Designing a nanobody against a Halostagnicola CheW-like domain

The site on this CheW-like domain-containing protein from Halostagnicola poses a problem of mixed chemistry. Its strands expose hydrophobic side chains, while acidic residues lie among them and in the surrounding loops. A binder has to cover the greasy surface without stranding those carboxylates away from water or a polar partner. Every structure and binding outcome here is predicted, and none is measured.

Target sequence: MEETNERDAVDVLEFELDTDGFCVEIGYIAEIVNCGELTNLPSTPAHIEGVLNLREEAVKVINLKRLLEVGEEYTDEKLIVFKRKDGADSRLGWLVDGVRGVHSFPPSEVEAGGDEPGVEGVIRQGDDFVIWLDPARMRI

Starting nanobody: QVQLQESGGGLVQAGGSLRLSCAASGSILGVLRITWYRQAPGKQREWVATMILKRLLRYASSVEGRFTLSRDNAKNTVYLQMNSLKPEDTAVYYCNLVRNGRDYWGQGTQVTVSS

Predicted complex (target, then binder):
Amino acid sequence: MEETNERDAVDVLEFELDTDGFCVEIGYIAEIVNCGELTNLPSTPAHIEGVLNLREEAVKVINLKRLLEVGEEYTDEKLIVFKRKDGADSRLGWLVDGVRGVHSFPPSEVEAGGDEPGVEGVIRQGDDFVIWLDPARMRI
Amino acid sequence: QVQLQESGGGLVQAGGSLRLSCAASGSILGVLRITWYRQAPGKQREWVATMILKRLLRYASSVEGRFTLSRDNAKNTVYLQMNSLKPEDTAVYYCNLVRNGRDYWGQGTQVTVSS
Repeated sequence: MEETNERDAVDVLEFELDTDGFCVEIGYIAEIVNCGELTNLPSTPAHIEGVLNLREEAVKVINLKRLLEVGEEYTDEKLIVFKRKDGADSRLGWLVDGVRGVHSFPPSEVEAGGDEPGVEGVIRQGDDFVIWLDPARMRI
Repeated sequence: QVQLQESGGGLVQAGGSLRLSCAASGSILGVLRITWYRQAPGKQREWVATMILKRLLRYASSVEGRFTLSRDNAKNTVYLQMNSLKPEDTAVYYCNLVRNGRDYWGQGTQVTVSS
């Protein structure tokens, strides 16, 4: 038996902003919900939409389009809720237009993301692209 | 509504260069995606190049190394620099812009590459 190569494939959740594909590693994700009514937070950065109370846990909702500086309006409001970081008071979630599903990509199919903040890489799917975001590299 | 107008096409000899422009009627800051497509007579529309977010540039393999996308935010214009042109690059070139979940298209500009 050959030694396993833990980098043979990357499991990601693929989602949409507008009509374009993005993804994030599935290991960061706790759950996906419809975004309900939010409690406004005073004196927060513009990309913080508010707080969702999810089964007695506070989830800070990030407007991902605003964070990436590519708009602010959503056609459908899904929320990708991330696993709690050690020591954090609340979980974080990304507001997205929709979820496409779970996919696996070998590392060899990933192209460098260049200088774009928060981008881990770019995955080519024929003539289309999926932009791989790393939540640990995003500024909040 | 955003209106797009392509320009810069024309007739050029093989090996020559052209620069296409796509002028938008409003600001192109905050635009998620800007794409060039082309369509030759009797063929399906073909993807050429895309700018996603602020700096992610991608090209079809048939044009990579020869074509370069750029933008001028002050002029609300996107450019496609086309070098080392080949007869197979002959097509109508279309600019597409995505803003707030909506696609906007220009009317197209003809590029003809003679041998």

Numbering runs sequentially along each chain and follows no antibody scheme. In the starting model, CDR1 sits by target D20, F22 and V70, and CDR2 stretches from target F129 and I131 to the loop bearing E116. Framework W47 also leans on target F129, and CDR3 reaches target D18. Each round mutates the baseline, the best design up to that point.

When L53I/R55N is applied in CDR2, binding should weaken. I53 lies against target F22 and I131, where the leucine met E116. N55 only grazes E116, giving up the arginine's backbone hydrogen bond there and its packing on target D115. Losing that hold on the acidic loop may be the cost, but the mutations are not separated, and neither is kept.

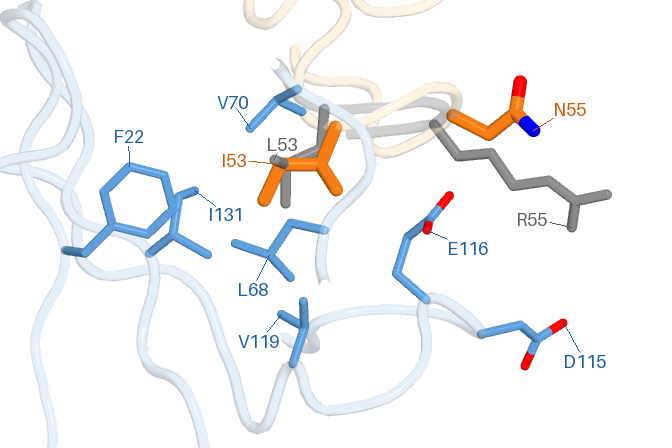
L53I/R55N near target F22, D115, E116 and I131, with old side chains gray, new ones orange and target residues blue. Each close-up shows one of several predicted models, with close polar atoms joined by dashes; the text goes by what most predictions agree on, which may be fewer bonds.

Bearing L32M in CDR1, the binder is predicted to bind far more strongly. Methionine keeps the leucine's contacts with target D20, F22 and V70 and adds L17. Its longer, unbranched chain probably fits this largely hydrophobic patch more fully. L32M enters the baseline.

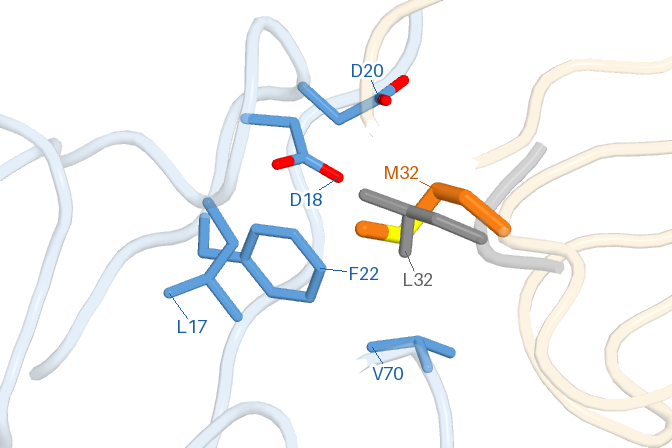
L32M with target L17, D20, F22 and V70.

R33H in CDR1 is worth a look, because it sharply impairs predicted binding. Arginine forms a salt bridge with target D20, whereas the shorter, mostly neutral histidine offers just a hydrogen bond. Other contacts shuffle, and binder G101 loses its bond to target D18. The aspartate seems to need a long, charged partner, and R33 stays.

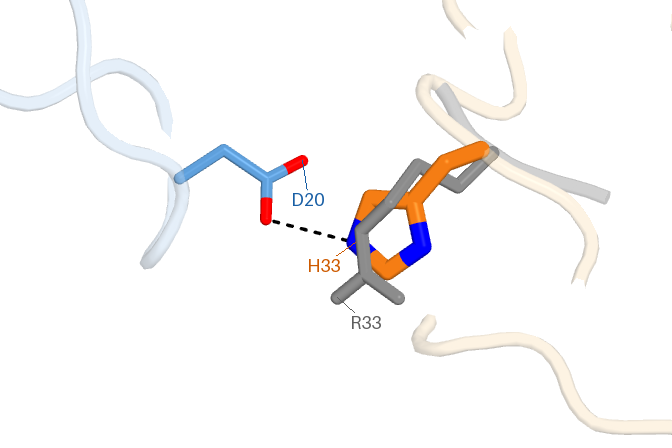
R33H beside target D20.

Modelled binding with L56G/R58K in CDR2 worsens greatly. G56 keeps a backbone hydrogen bond to target E116 but has no side chain to cover G113, V122 and I131. K58 merely rests on target A112, without the arginine's salt bridge to E111 or its packing on V122 and F129. The pose shifts, and binder R33 parts from target D20. Either mutation could be responsible, and both are dropped.

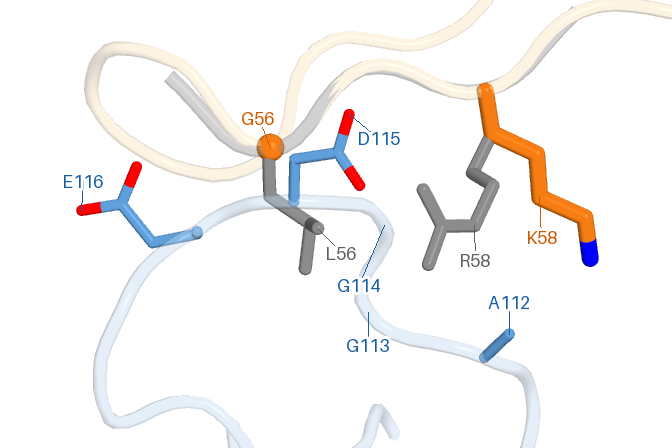
L56G/R58K near target A112, G113 and E116, with the old binder laid onto the new pose.

Compared with the baseline, the binder carrying R33H/L53I shows a large loss of predicted affinity. No reliable pose emerges. In the baseline, R33 pairs with target D20, and L53 now nestles among target F22, L68, V70 and E116. R33H is already very costly alone, so this discarded pair says little about isoleucine.

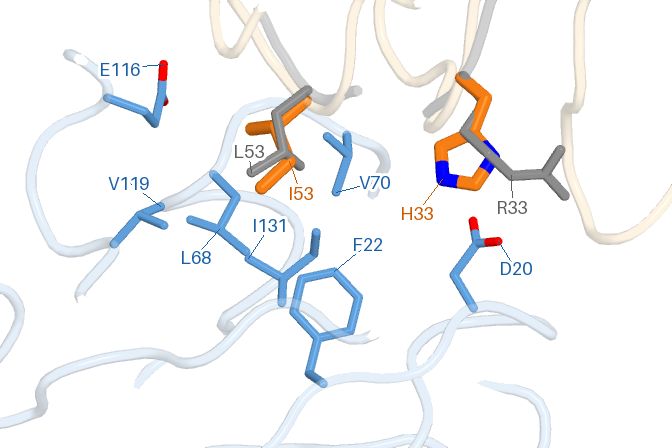
R33H/L53I with target D20, F22, L68, V70 and E116.

When L56Q is applied, binding should persist about unchanged. Glutamine covers target G113, V122 and I131 as leucine does and keeps the backbone bond to E116. Its amide adds hydrogen bonds to target G113 and E116, while binder R55 gains a salt bridge to D115. These gains may only repay the cost of taking a polar group out of water. The baseline keeps L56.

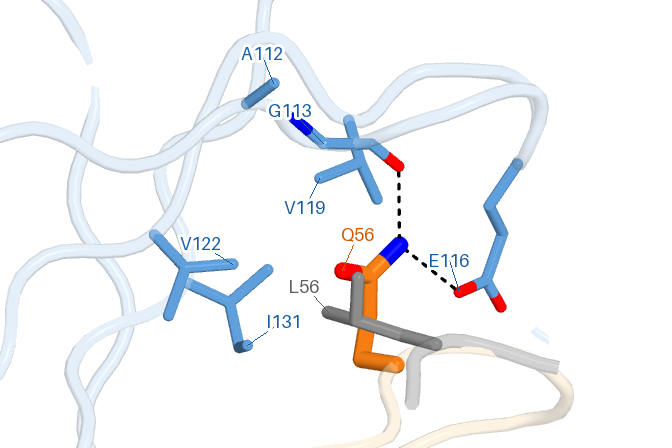
L56Q among target G113, E116, V122 and I131.

Bearing V98K in CDR3, the binder is expected to bind with much the same strength. Valine hardly reaches target D20, whereas lysine forms a salt bridge with it and a hydrogen bond to T19. However, binder M32 slips off target L17, and L53 off F22 and V70. The polar gains and packing losses may cancel, and V98 remains.

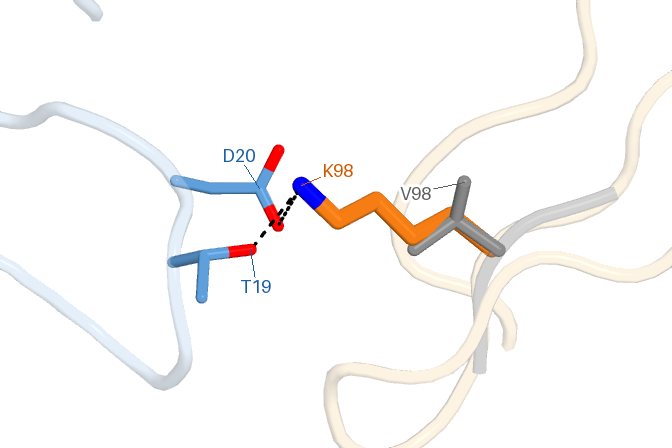
V98K beside target T19 and D20.

I52F in CDR2 is worth a look, because it improves predicted binding. Both side chains sit on target F129 and I131, but the aromatic ring plausibly covers these strand residues more broadly. The neighbouring binder residue L53 also trades target V70 for I131. I52F joins L32M in the baseline.

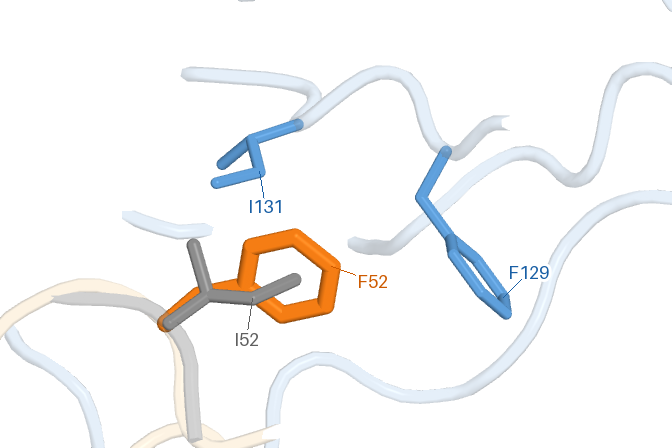
I52F against target F129 and I131.

Computed binding with the reversion M32L worsens. This time leucine reaches target L17, D20 and V70 but misses F22, and binder L53 loses target I131. Methionine's advantage therefore seems to lie in touching L17 and F22 together, which leucine manages in neither background. M32 is retained.

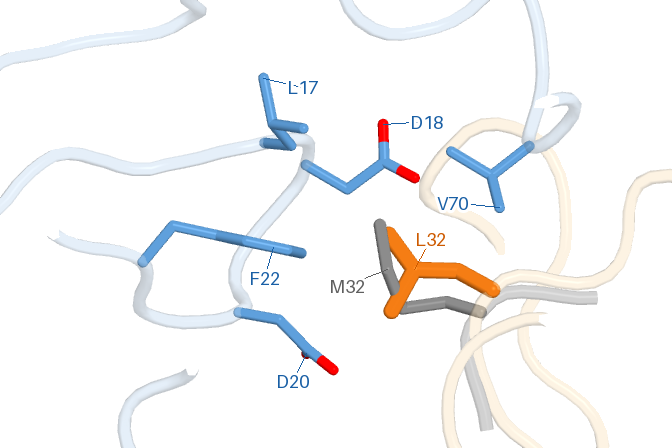
M32L with target L17, D20, F22 and V70.

Relative to the baseline, the binder carrying R33K/L53D shows a steep loss of predicted affinity. It adopts a different pose, in which K33 abandons target D20 for salt bridges with E69 and E116. D53 touches target V122 in place of the leucine's F22, E116 and I131. A carboxylate is probably unwelcome on this greasy, acid-rimmed surface, though the lysine may share the blame. Neither is carried forward.

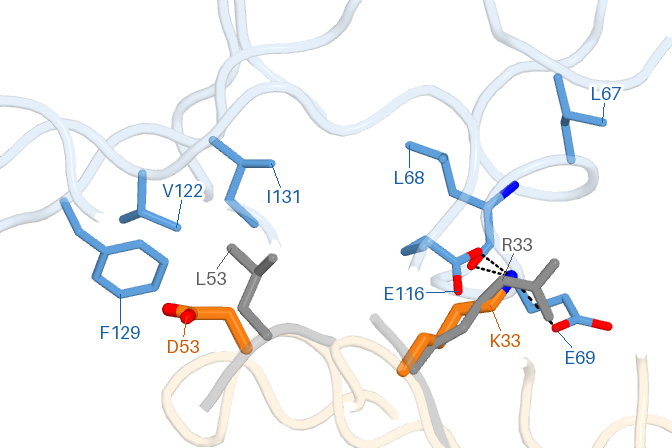
R33K/L53D near target E69, E116 and V122, with the old binder laid onto the new pose.

When L53G is applied, binding should weaken drastically. The model finds no trustworthy placement for the binder. Glycine removes the side chain that spans target F22, E116 and I131, and it may also loosen CDR2. With the position tested alone, L53 looks like an anchor, and it stays.

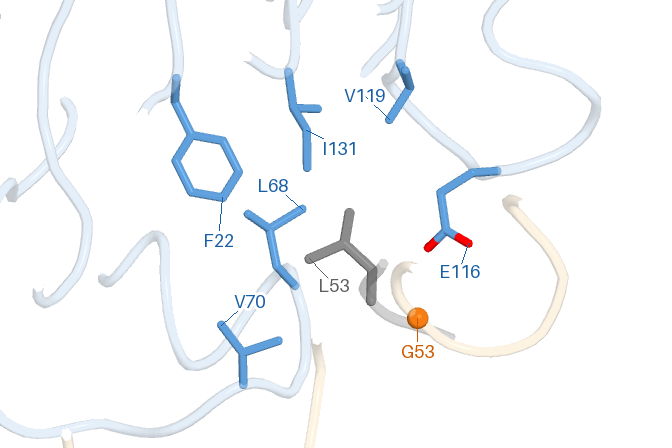
L53G near target F22, E116 and I131, with the variant laid onto the earlier design's pose.

Bearing G101W in CDR3, the binder is predicted to bind less strongly. Tryptophan spreads over target D18, E73, Y74 and T75, but the glycine's backbone hydrogen bond to D18 disappears. The added surface is largely polar and may be poor compensation, or the loop may need glycine's flexibility. G101 is kept.

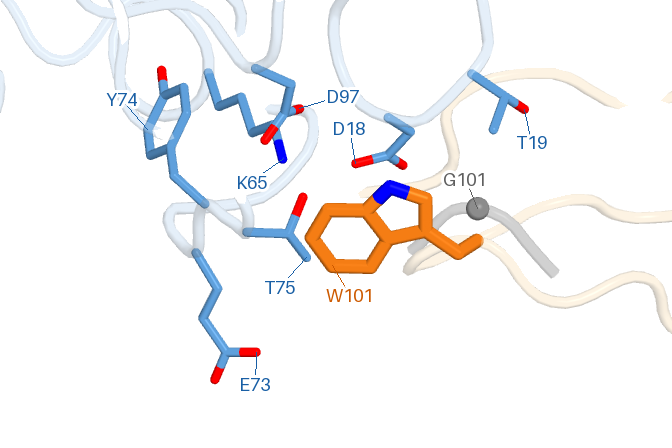
G101W with target D18, E73, Y74 and T75.

M32G/R55K is worth a look, because it severely impairs modelled binding. K55 preserves the arginine's backbone bond to target E116 and lies against D115. G32 has no lasting contact, leaving target L17, F22 and V70 without the methionine. Binder F52 also comes off target F129, and L53 off F22. The missing methionine is the likelier cause, although R55K is untested alone. The baseline stands.

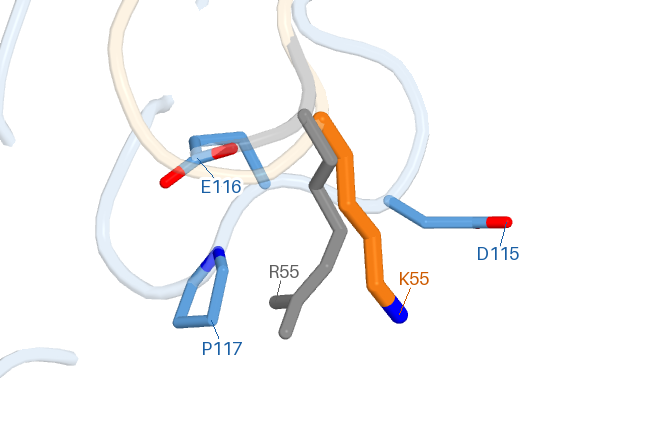
R55K beside target D115, E116 and P117.

Predicted binding with M32L/R58L worsens markedly. L32 meets only target D20 and V70, and binder L53 loses target F22 and I131. L58 still covers target V122 and F129 but cannot make the arginine's salt bridge to E111 or its hydrogen bond to the A112 backbone. The drop exceeds that of M32L alone, suggesting that L58 adds a penalty in this background. Both are set aside.

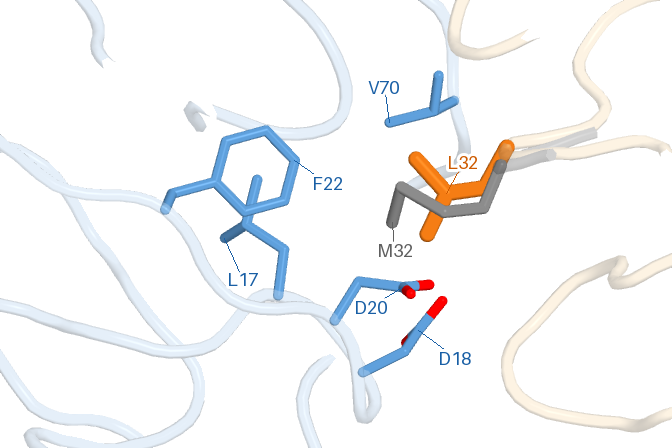
M32L near target L17, D20, F22 and V70.

Compared with the baseline, the binder carrying N100L in CDR3 shows a loss of predicted affinity. Asparagine and leucine alike only brush target D18, V70 and G71, so the direct contacts do not explain the result. Binder L53 does lose target F22, which hints at an indirect effect. N100 stays.

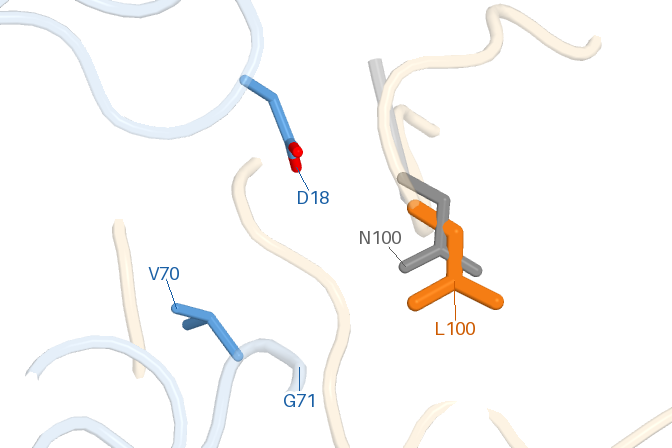
N100L near target D18, V70 and G71.

When L56Y is applied, binding should weaken sharply. No dependable pose is found. Leucine fits between target G113, E116, V122 and I131, and the similarly sized glutamine is tolerated there, so tyrosine's rigid ring is probably too bulky. L56 is retained.

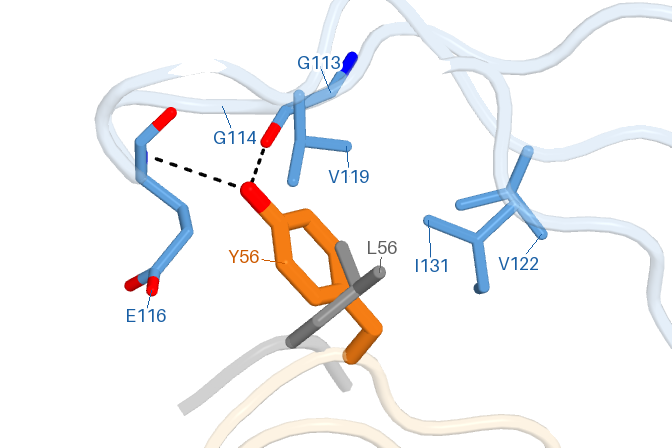
L56Y among target G113, E116, V122 and I131.

Bearing G30W/R58V, the binder is predicted to bind more strongly. In CDR1, where glycine scarcely meets target E69 and V70, tryptophan lies across R66, E69, V70 and G71. V58 keeps contact with target F129 but gives up E111, A112 and V122. The salt bridge to E111 is thus dispensable here, although the gain cannot be assigned to either mutation alone. Both enter the baseline.

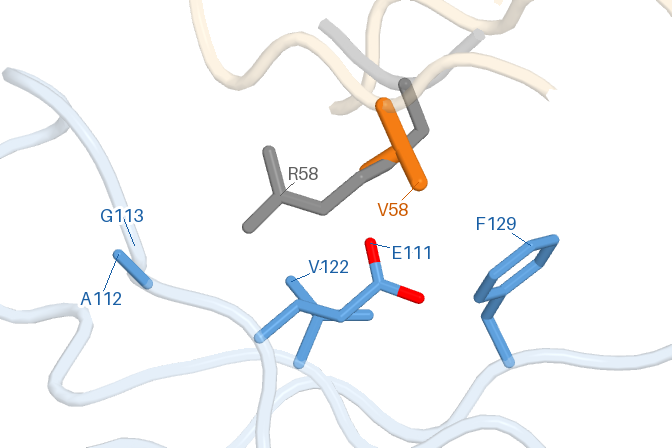
R58V near target E111, A112, V122 and F129.

W30N is worth a look, because it leaves predicted binding about where it was. Asparagine touches only target E69, losing the tryptophan's contacts with R66, V70 and G71. The broad ring therefore seems unnecessary. The preceding gain may come from V58 or from simply replacing glycine at binder position 30, and these rounds cannot tell which. W30 remains.

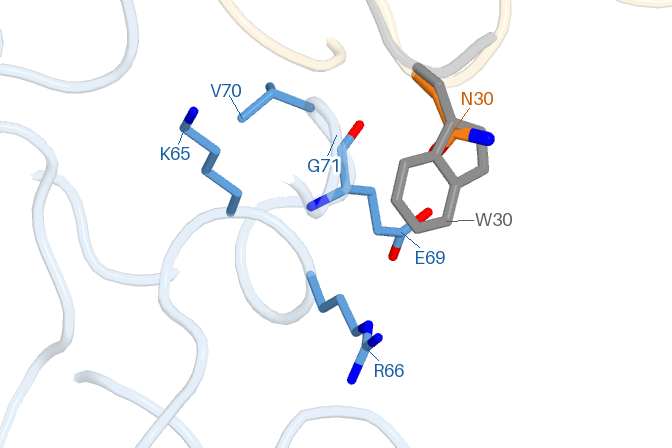
W30N with target R66, E69, V70 and G71.

The best design overall carries G30W/L32M/I52F/R58V. It is predicted to bind far better than the starting nanobody, and its interface is modelled with confidence.

Final sequence: QVQLQESGGGLVQAGGSLRLSCAASGSILWVMRITWYRQAPGKQREWVATMFLKRLLVYASSVEGRFTLSRDNAKNTVYLQMNSLKPEDTAVYYCNLVRNGRDYWGQGTQVTVSS

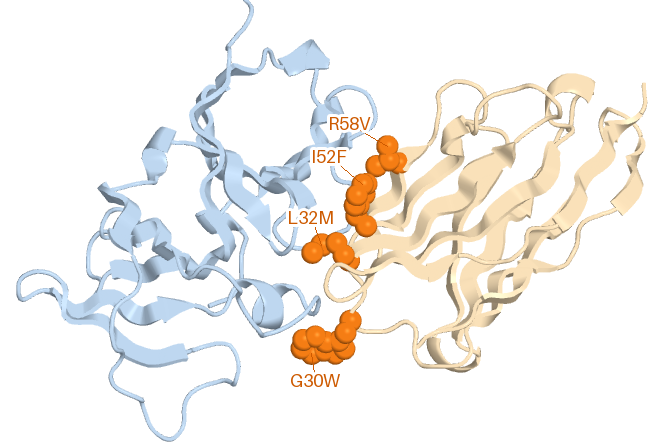
The whole final complex, with the target pale blue, the binder pale orange and the side chains that differ from the start as orange spheres.

The predictions favor a well-fitted hydrophobic core with polar contacts around its edge. On the binder, that means methionine at 32 to span target L17 and F22, phenylalanine at 52 over F129 and I131, and leucine at 53 between F22 and I131. Binder position 56 suits a medium side chain, leucine or glutamine, against target V122 and I131. At the edge, the models favor keeping R33 for target D20 and G101 for D18. The best design also retains K54 against target E69 and R55 along the E116 loop, though neither is tested alone. Binder position 30 accepts tryptophan or asparagine, and valine serves at 58 alongside either.

The predictions argue against histidine at binder position 33, glycine at 53, tyrosine at 56, leucine at 100 and tryptophan at 101. Glycine at 32 or 56 and aspartate at 53 also look risky, on evidence from paired mutations. Extra hydrogen bonds and salt bridges bring no computed gain at 56 or 98, so the better prospect is to improve the core's fit while preserving the R33 salt bridge.